# Mutating a nanobody against a Pseudovibrio acetyltransferase

The target is a GNAT family acetyltransferase from Pseudovibrio, possibly one domain of the full protein. The site spans helices, strands and loops, mixing aromatic and aliphatic side chains with charged ones. The binder is a 113-residue nanobody, numbered sequentially rather than by an antibody scheme. All structures and binding outcomes here come from computer prediction, not measurement.

Target: MDIVEFAPEHMEHLLDIWLKASVQAHDFIPSSFWEGMLPAMQDTYLPAARTWVALDNGQPQGFVSLVEDNLAALFVSPDQQGKGIGRLLMSRAKAQSKRLQLTVYKENVSAYGFYLAQGFSVLNEQSDPHTGHPELLMEWVGD

Starting binder: DVQLQASGGGSVQAGGSLRLSCVASQNNVKFAVVGWYRQVPGSQRERVALILFYSVIYAGSVEGRFTISRDNAKNSIYLQMNNLKPEDSAVYYCRARGTEDYWGQGTQVTVSS

This is the structural model for those sequences.
Amino acid sequence: MDIVEFAPEHMEHLLDIWLKASVQAHDFIPSSFWEGMLPAMQDTYLPAARTWVALDNGQPQGFVSLVEDNLAALFVSPDQQGKGIGRLLMSRAKAQSKRLQLTVYKENVSAYGFYLAQGFSVLNEQSDPHTGHPELLMEWVGD
Amino acid sequence: DVQLQASGGGSVQAGGSLRLSCVASQNNVKFAVVGWYRQVPGSQRERVALILFYSVIYAGSVEGRFTISRDNAKNSIYLQMNNLKPEDSAVYYCRARGTEDYWGQGTQVTVSS
Repeated sequence: MDIVEFAPEHMEHLLDIWLKASVQAHDFIPSSFWEGMLPAMQDTYLPAARTWVALDNGQPQGFVSLVEDNLAALFVSPDQQGKGIGRLLMSRAKAQSKRLQLTVYKENVSAYGFYLAQGFSVLNEQSDPHTGHPELLMEWVGD
Repeated sequence: DVQLQASGGGSVQAGGSLRLSCVASQNNVKFAVVGWYRQVPGSQRERVALILFYSVIYAGSVEGRFTISRDNAKNSIYLQMNNLKPEDSAVYYCRARGTEDYWGQGTQVTVSS
């Protein structure tokens, strides 16, 4: 498993990972919400971020995106989850900053548990005005 | 080249409301991050409210009282500030980031007790 910097040839696979993982993790939100964001992910969000990709035999399996000290995205392909890929991507993100912040839907219990295990703490609970679902603001501080 | 113009600041008594506006000079620029920050003299600029990708984040001190929004058709970013307190007094700066990072000139908010 190699962690490499994002390159344009990865975009199609990353969007597929992002969409499938987002829909799987958020059964409390209609899939059309995520599908509607694909143009923004491709044209606006990912180009504005620093992104690293986990490759297995040259095939993208997950990615992590940072905007400054914000962990804007961390996604692993649904069929590759539970294999430590998320931890590898998080380790790369922690190497880039002394502090990371993120939001996670409270109802996404698996992701929330993962971030707790990675040393994040809850700073605040806020309502997401787009979906109406509660989100947790979480923070990790390095040494 | 993108310019951000902030407005809507002013003086208000505690408990009052203000609405800040920030207009970007170009209609076709897409921003991955938009937000409002504030600064009191002698302190670091602090994040008040942020839209990051599709997530919205508020500073704990303003949660429930402030609402950030954006109107892409008008290239505008707003901050509705309700139940204002004297500790909310600061210069408020809007921010918009795509591949480049842009800041407004600031607008003063003064809340008297």

Each design mutates the best design so far and is compared with it.

## 1. Binder positions 54 and 57

Variant p.Tyr54Phe + p.Ile57Val has lower predicted affinity than the starting design. In CDR2, Tyr54 lies against target Trp34 and Met37. Without the hydroxyl, Phe54 keeps Met37 and settles among target Trp18, Met41 and Tyr45. The shorter Val57 holds target Leu137 but loses Thr103, and binder Phe53 loses its backbone hydrogen bond to target Tyr45. New salt bridges from binder Arg47 to target Glu68 and Asp69 apparently do not compensate.

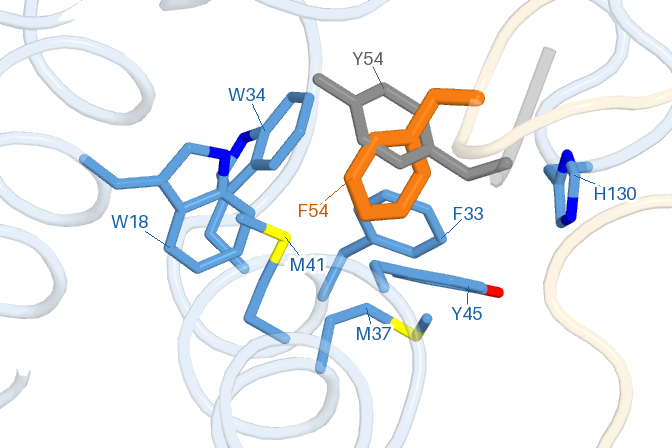
Binder p.Tyr54Phe with target Trp18, Trp34, Met37, Met41 and Tyr45 (old side chain gray, new orange, target blue). Each close-up shows one of several predicted models, with close polar atoms joined by dashes; only those that persist from model to model count as bonds in the text.

## 2. Binder positions 53, 57 and 98

In the model, p.Phe53Met + p.Ile57Val + p.Gly98Asn seems to hurt binding. Phe53 sits against target Tyr45, Val67 and Ala72. Flexible Met53 keeps Tyr45 and reaches Met41, but gives up the other two and the backbone hydrogen bond. Val57 again loses target Thr103, while CDR3 Asn98, like the glycine, only grazes target Ala48. Thinner packing on the target's strands may explain the decline.

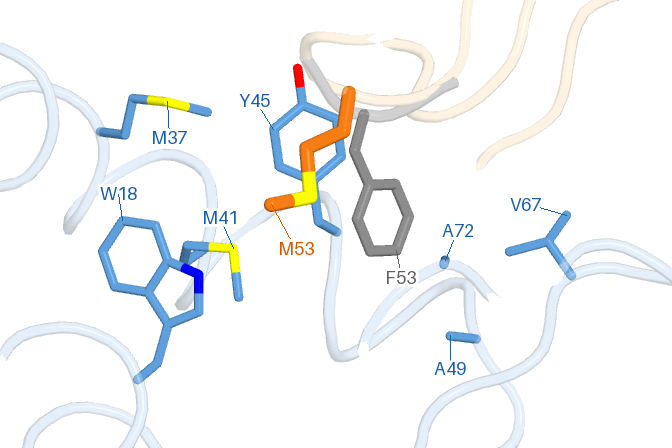
Binder p.Phe53Met with target Met41, Tyr45, Val67 and Ala72.

## 3. Binder positions 31, 54 and 97

The combination p.Phe31Asn + p.Tyr54Leu + p.Arg97Phe greatly weakens predicted binding. Leu54 trades target Met37 for Phe33, keeping Trp34. Phe97 still contacts target Val67 but cannot form the arginine's salt bridge to Glu68. In CDR1, Asn31 moves closer to target Thr44, while binder Lys30 and Ala32 lose their hold on that helix. No single loss can be blamed.

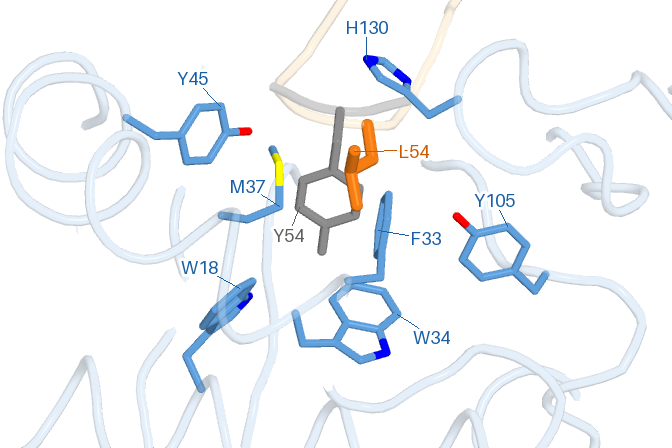
Binder p.Tyr54Leu with target Phe33, Trp34 and Met37.

## 4. Binder positions 30, 54 and 58

The set p.Lys30Trp + p.Tyr54Glu + p.Tyr58Gln probably impairs binding severely, as the model finds no reliable docking. Beforehand, Lys30 rests on target Thr44 and the Tyr58 backbone bonds to target Gln126. Glu54 would bring a charge to the hydrophobic target residues Trp34 and Met37, a plausible but unproven cost.

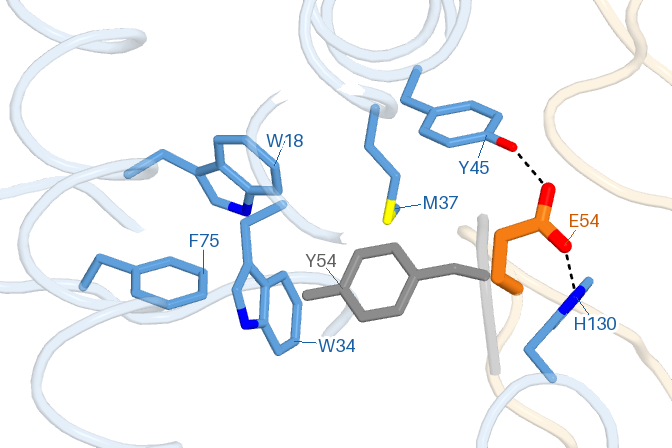
Binder p.Tyr54Glu with target Trp18, Trp34, Met37 and Tyr45.

## 5. Binder positions 32, 53 and 99

Variant p.Ala32Val + p.Phe53Ile + p.Thr99Pro has far lower predicted affinity and no trustworthy placement. Ala32 fits against target Thr44 and Tyr45, where valine may crowd the helix. Ile53 removes the flat ring between target Tyr45 and Ala72. Pro99 would restrict CDR3 where the threonine brushes target Pro47 and Ala48.

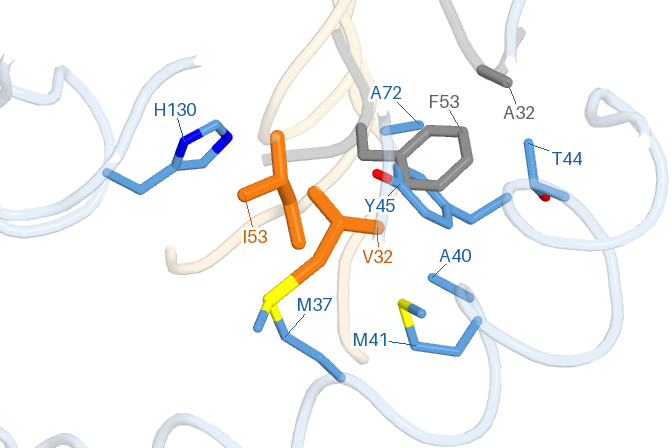
Binder p.Phe53Ile + p.Ala32Val with target Met41, Thr44, Tyr45 and Ala72.

## 6. Binder positions 33 and 98

The pair p.Val33Arg + p.Gly98Lys seems to hurt predicted binding badly, leaving the complex unresolved. Val33 and Gly98 make only glancing contact with target Val67 and Ala48, respectively. Long, charged replacements may not fit beside these nonpolar residues, even with acidic target Glu68 nearby.

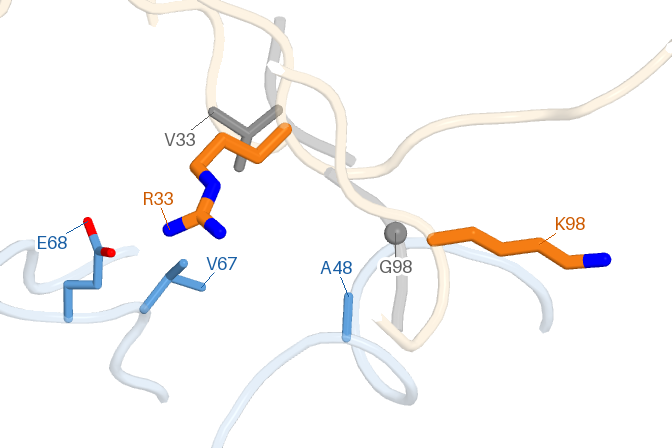
Binder p.Val33Arg + p.Gly98Lys with target Ala48, Val67 and Glu68.

## 7. Binder positions 32 and 54

Introducing p.Ala32Pro + p.Tyr54Gly sharply weakens predicted binding, and no dependable arrangement emerges. Glycine removes the side chain that covers target Trp34 and Met37. Proline constrains CDR1 next to target Thr44 and Tyr45. Either could undermine the fit against the helices.

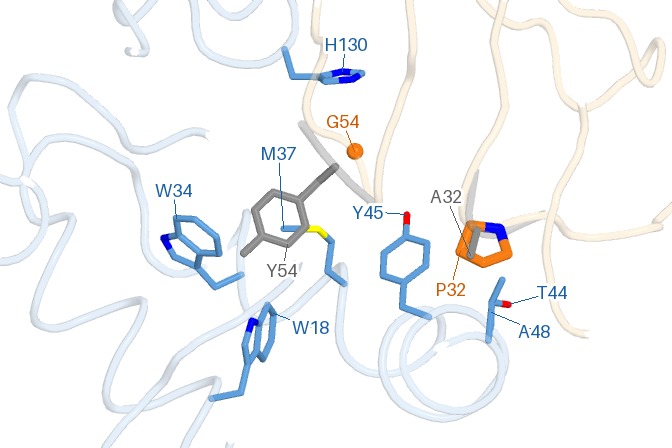
Binder p.Tyr54Gly + p.Ala32Pro, overlaid on the earlier design's pose, with target Trp34, Met37, Thr44 and Tyr45.

## 8. Binder positions 32, 55 and 57

In the prediction, p.Ala32Ile + p.Ser55Leu + p.Ile57Tyr probably impairs binding heavily. Ile32 keeps target Tyr45 but shifts from Thr44 to Ala48. Leu55 meets target Ala72 but lacks the hydroxyl with which serine bonds to Thr103. Tyr57 adds target Asn70 and Leu102 to its partners. The extra packing may not repay the lost hydrogen bond or the added bulk.

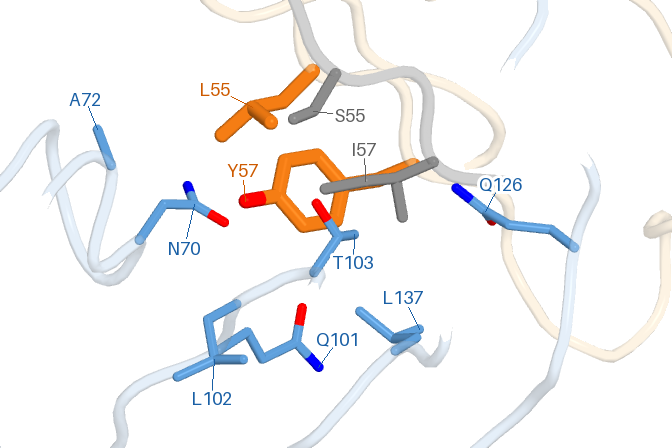
Binder p.Ile57Tyr + p.Ser55Leu with target Asn70, Ala72, Leu102, Thr103 and Leu137.

## 9. Binder positions 50, 58 and 97

Variant p.Leu50Ser + p.Tyr58Gln + p.Arg97Met roughly matches the best design so far in predicted affinity. Ser50 drops the leucine's faint contact with target Asn70, and Gln58 loses the backbone bond to target Gln126. Met97 stays on target Val67 without the Glu68 salt bridge. These lost interactions therefore look dispensable. The starting design remains the reference.

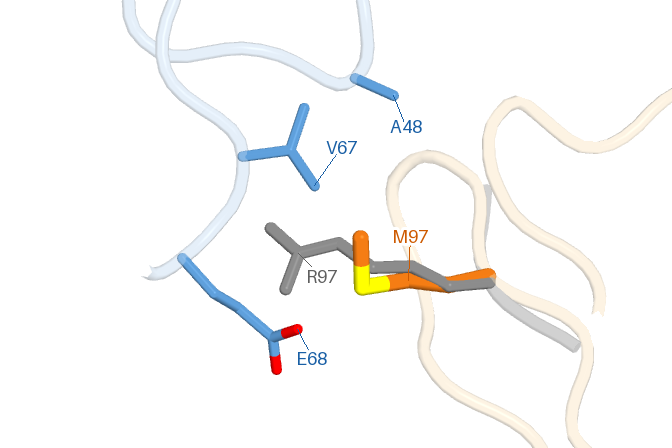
Binder p.Arg97Met with target Ala48, Val67 and Glu68.

## 10. Binder positions 31, 53 and 54

The trio p.Phe31Leu + p.Phe53Tyr + p.Tyr54His seems to hurt modelled binding considerably. Leu31, like its predecessor, scarcely reaches target Thr44. Tyr53 bonds to the target Tyr45 backbone but leaves Val67. The more polar His54 abandons target Trp34 and Met37 for packing and a backbone bond with His130. Binder Arg97 also loses target Val67 and Glu68. Reduced hydrophobic contact is one possible cause.

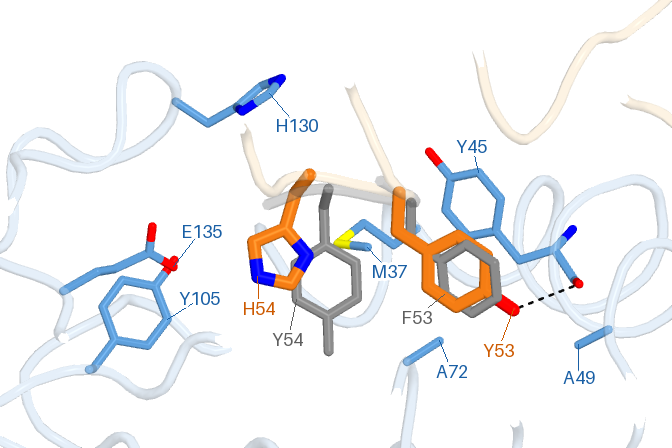
Binder p.Tyr54His + p.Phe53Tyr with target Met37, Tyr45, Ala72 and His130.

## 11. Binder positions 54, 56 and 98

Together, p.Tyr54Phe + p.Val56Ile + p.Gly98Asn have essentially no effect on predicted binding. Phe54 takes up the same contacts as in design 1. Ile56 retains target Pro129 and adds a backbone bond to Gln126, while Asn98 stays peripheral. Binder Phe53 loses its bond to target Tyr45, so gains and losses may cancel. The contrast with design 1 casts suspicion on Val57, although the accompanying mutations differ. Nothing is carried forward.

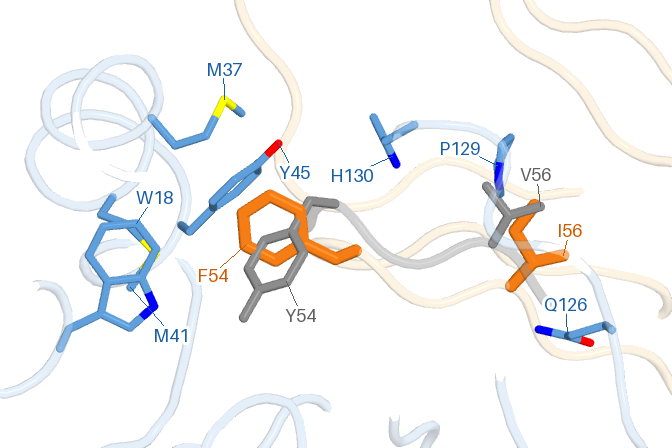
Binder p.Tyr54Phe + p.Val56Ile with target Trp18, Met37, Met41, Tyr45, Gln126 and Pro129.

## 12. Binder positions 53, 54 and 95

By the model's estimate, p.Phe53Trp + p.Tyr54Ile + p.Arg95Lys probably improves binding. The larger Trp53 keeps target Tyr45 and Ala72, leaves Val67, and reaches Met41, Ser65 and Ala73. Ile54 keeps target Met37, swaps Trp34 for Phe33 and His130, and makes a backbone bond to His130. Lys95 preserves the salt bridge to target Glu68, while binder Arg97 exchanges its own for a bond to the target Ala48 backbone. Better filling between helix and strand is a plausible explanation, though no mutation is isolated. This becomes the best design so far.

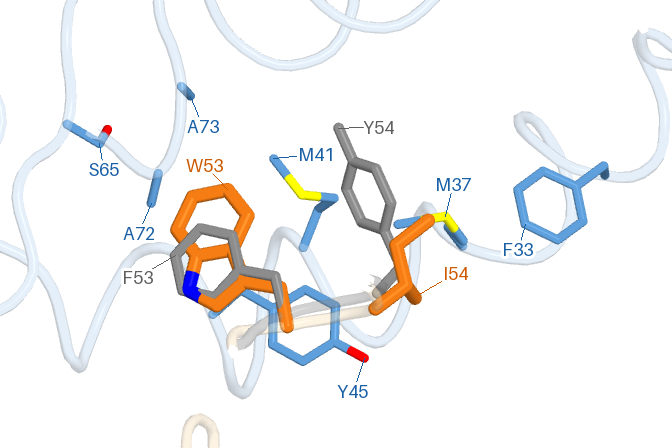
Binder p.Phe53Trp + p.Tyr54Ile with target Phe33, Met37, Met41, Tyr45, Ser65, Ala72 and Ala73.

## 13. Binder positions 32 and 98

Variant p.Ala32Gly + p.Gly98Asn increases predicted affinity over design 12. Gly32 gives up close packing on target Thr44 and Tyr45, and Asn98 only skims target Pro47 and Ala48. Meanwhile, binder Trp53 gains target Leu46 and a bond to the Tyr45 backbone, and binder Ile54 reaches Tyr45, although some strand contacts lapse. Removing a methyl group may let CDR2 seat more closely, consistent with the poor showing of designs with larger residues at 32. Both mutations are kept.

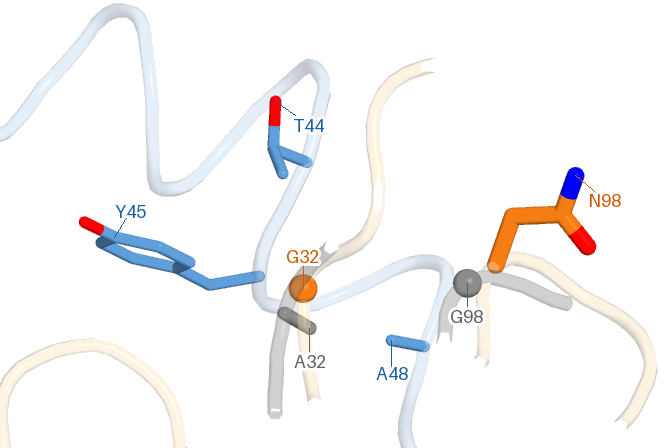
Binder p.Ala32Gly + p.Gly98Asn with target Thr44, Tyr45 and Ala48.

## 14. Binder positions 95 and 97

The pair p.Lys95Pro + p.Arg97Tyr seems to hurt predicted binding greatly, with no credible complex obtained. Proline removes the charge facing target Glu68 and may distort the base of CDR3. Tyrosine replaces the flexible arginine that lies against and bonds to target Ala48. Design 13 remains the reference.

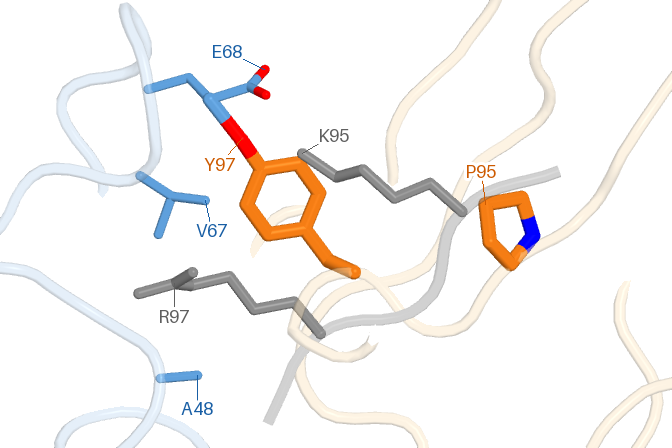
Binder p.Arg97Tyr + p.Lys95Pro with target Ala48, Val67 and Glu68.

## 15. Binder positions 50, 52 and 98

Adding p.Leu50Ile + p.Leu52Phe + p.Asn98Thr improves predicted binding. Phe52 covers the same target residues as the leucine, Val67, Asn70 and Ala72, with a broader face. Ile50 lightly meets target Val67 and Glu68 as well as Asn70, and Thr98 remains marginal. Binder Trp53 gains target Ala49, and binder Ile57 gains target Gln101 and Leu102. A snugger fit on the strands may be responsible. All three mutations are kept.

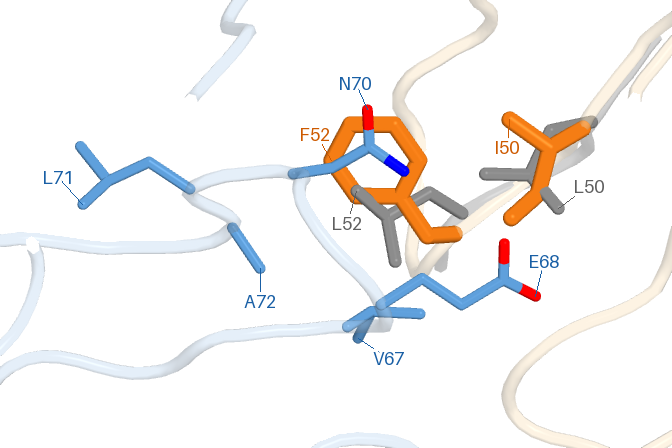
Binder p.Leu52Phe + p.Leu50Ile with target Val67, Glu68, Asn70 and Ala72.

## What this target wants

Design 15 is the best overall, with a confidently modelled interface and far stronger predicted binding than the start. It carries p.Ala32Gly + p.Leu50Ile + p.Leu52Phe + p.Phe53Trp + p.Tyr54Ile + p.Arg95Lys + p.Gly98Thr.

Final binder: DVQLQASGGGSVQAGGSLRLSCVASQNNVKFGVVGWYRQVPGSQRERVAIIFWISVIYAGSVEGRFTISRDNAKNSIYLQMNNLKPEDSAVYYCKARTTEDYWGQGTQVTVSS

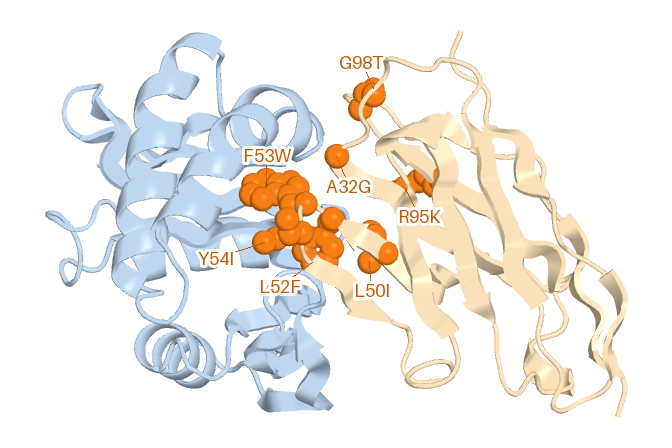
The final complex, with the target pale blue, the binder pale orange and side chains that differ from the start as orange spheres.

The predictions favor an interface carried by a largely hydrophobic CDR2, though the mutations came in groups and individual roles are inferred. Binder Trp53 spans the target from Met41 and Tyr45 to Ala72, with Phe52 beside it on target Val67 and Asn70. Binder Ile54 meets target Phe33 and Met37, but hydrophobicity alone is no guarantee there, given the leucine design. On the strands, the favored binder keeps a hydroxyl at 55 for target Thr103 and isoleucine at 57 for Thr103 and Leu137.

Around this core, the predictions favor glycine at binder position 32, positive charges at 47 and 95 facing target Glu68, and a flexible chain at 97. They disfavor designs with anything larger than alanine at 32, glutamate, histidine or glycine at 54, valine or tyrosine at 57, aromatic rings at 97, long cations at 33 and 98 together, or proline at 95 or 99.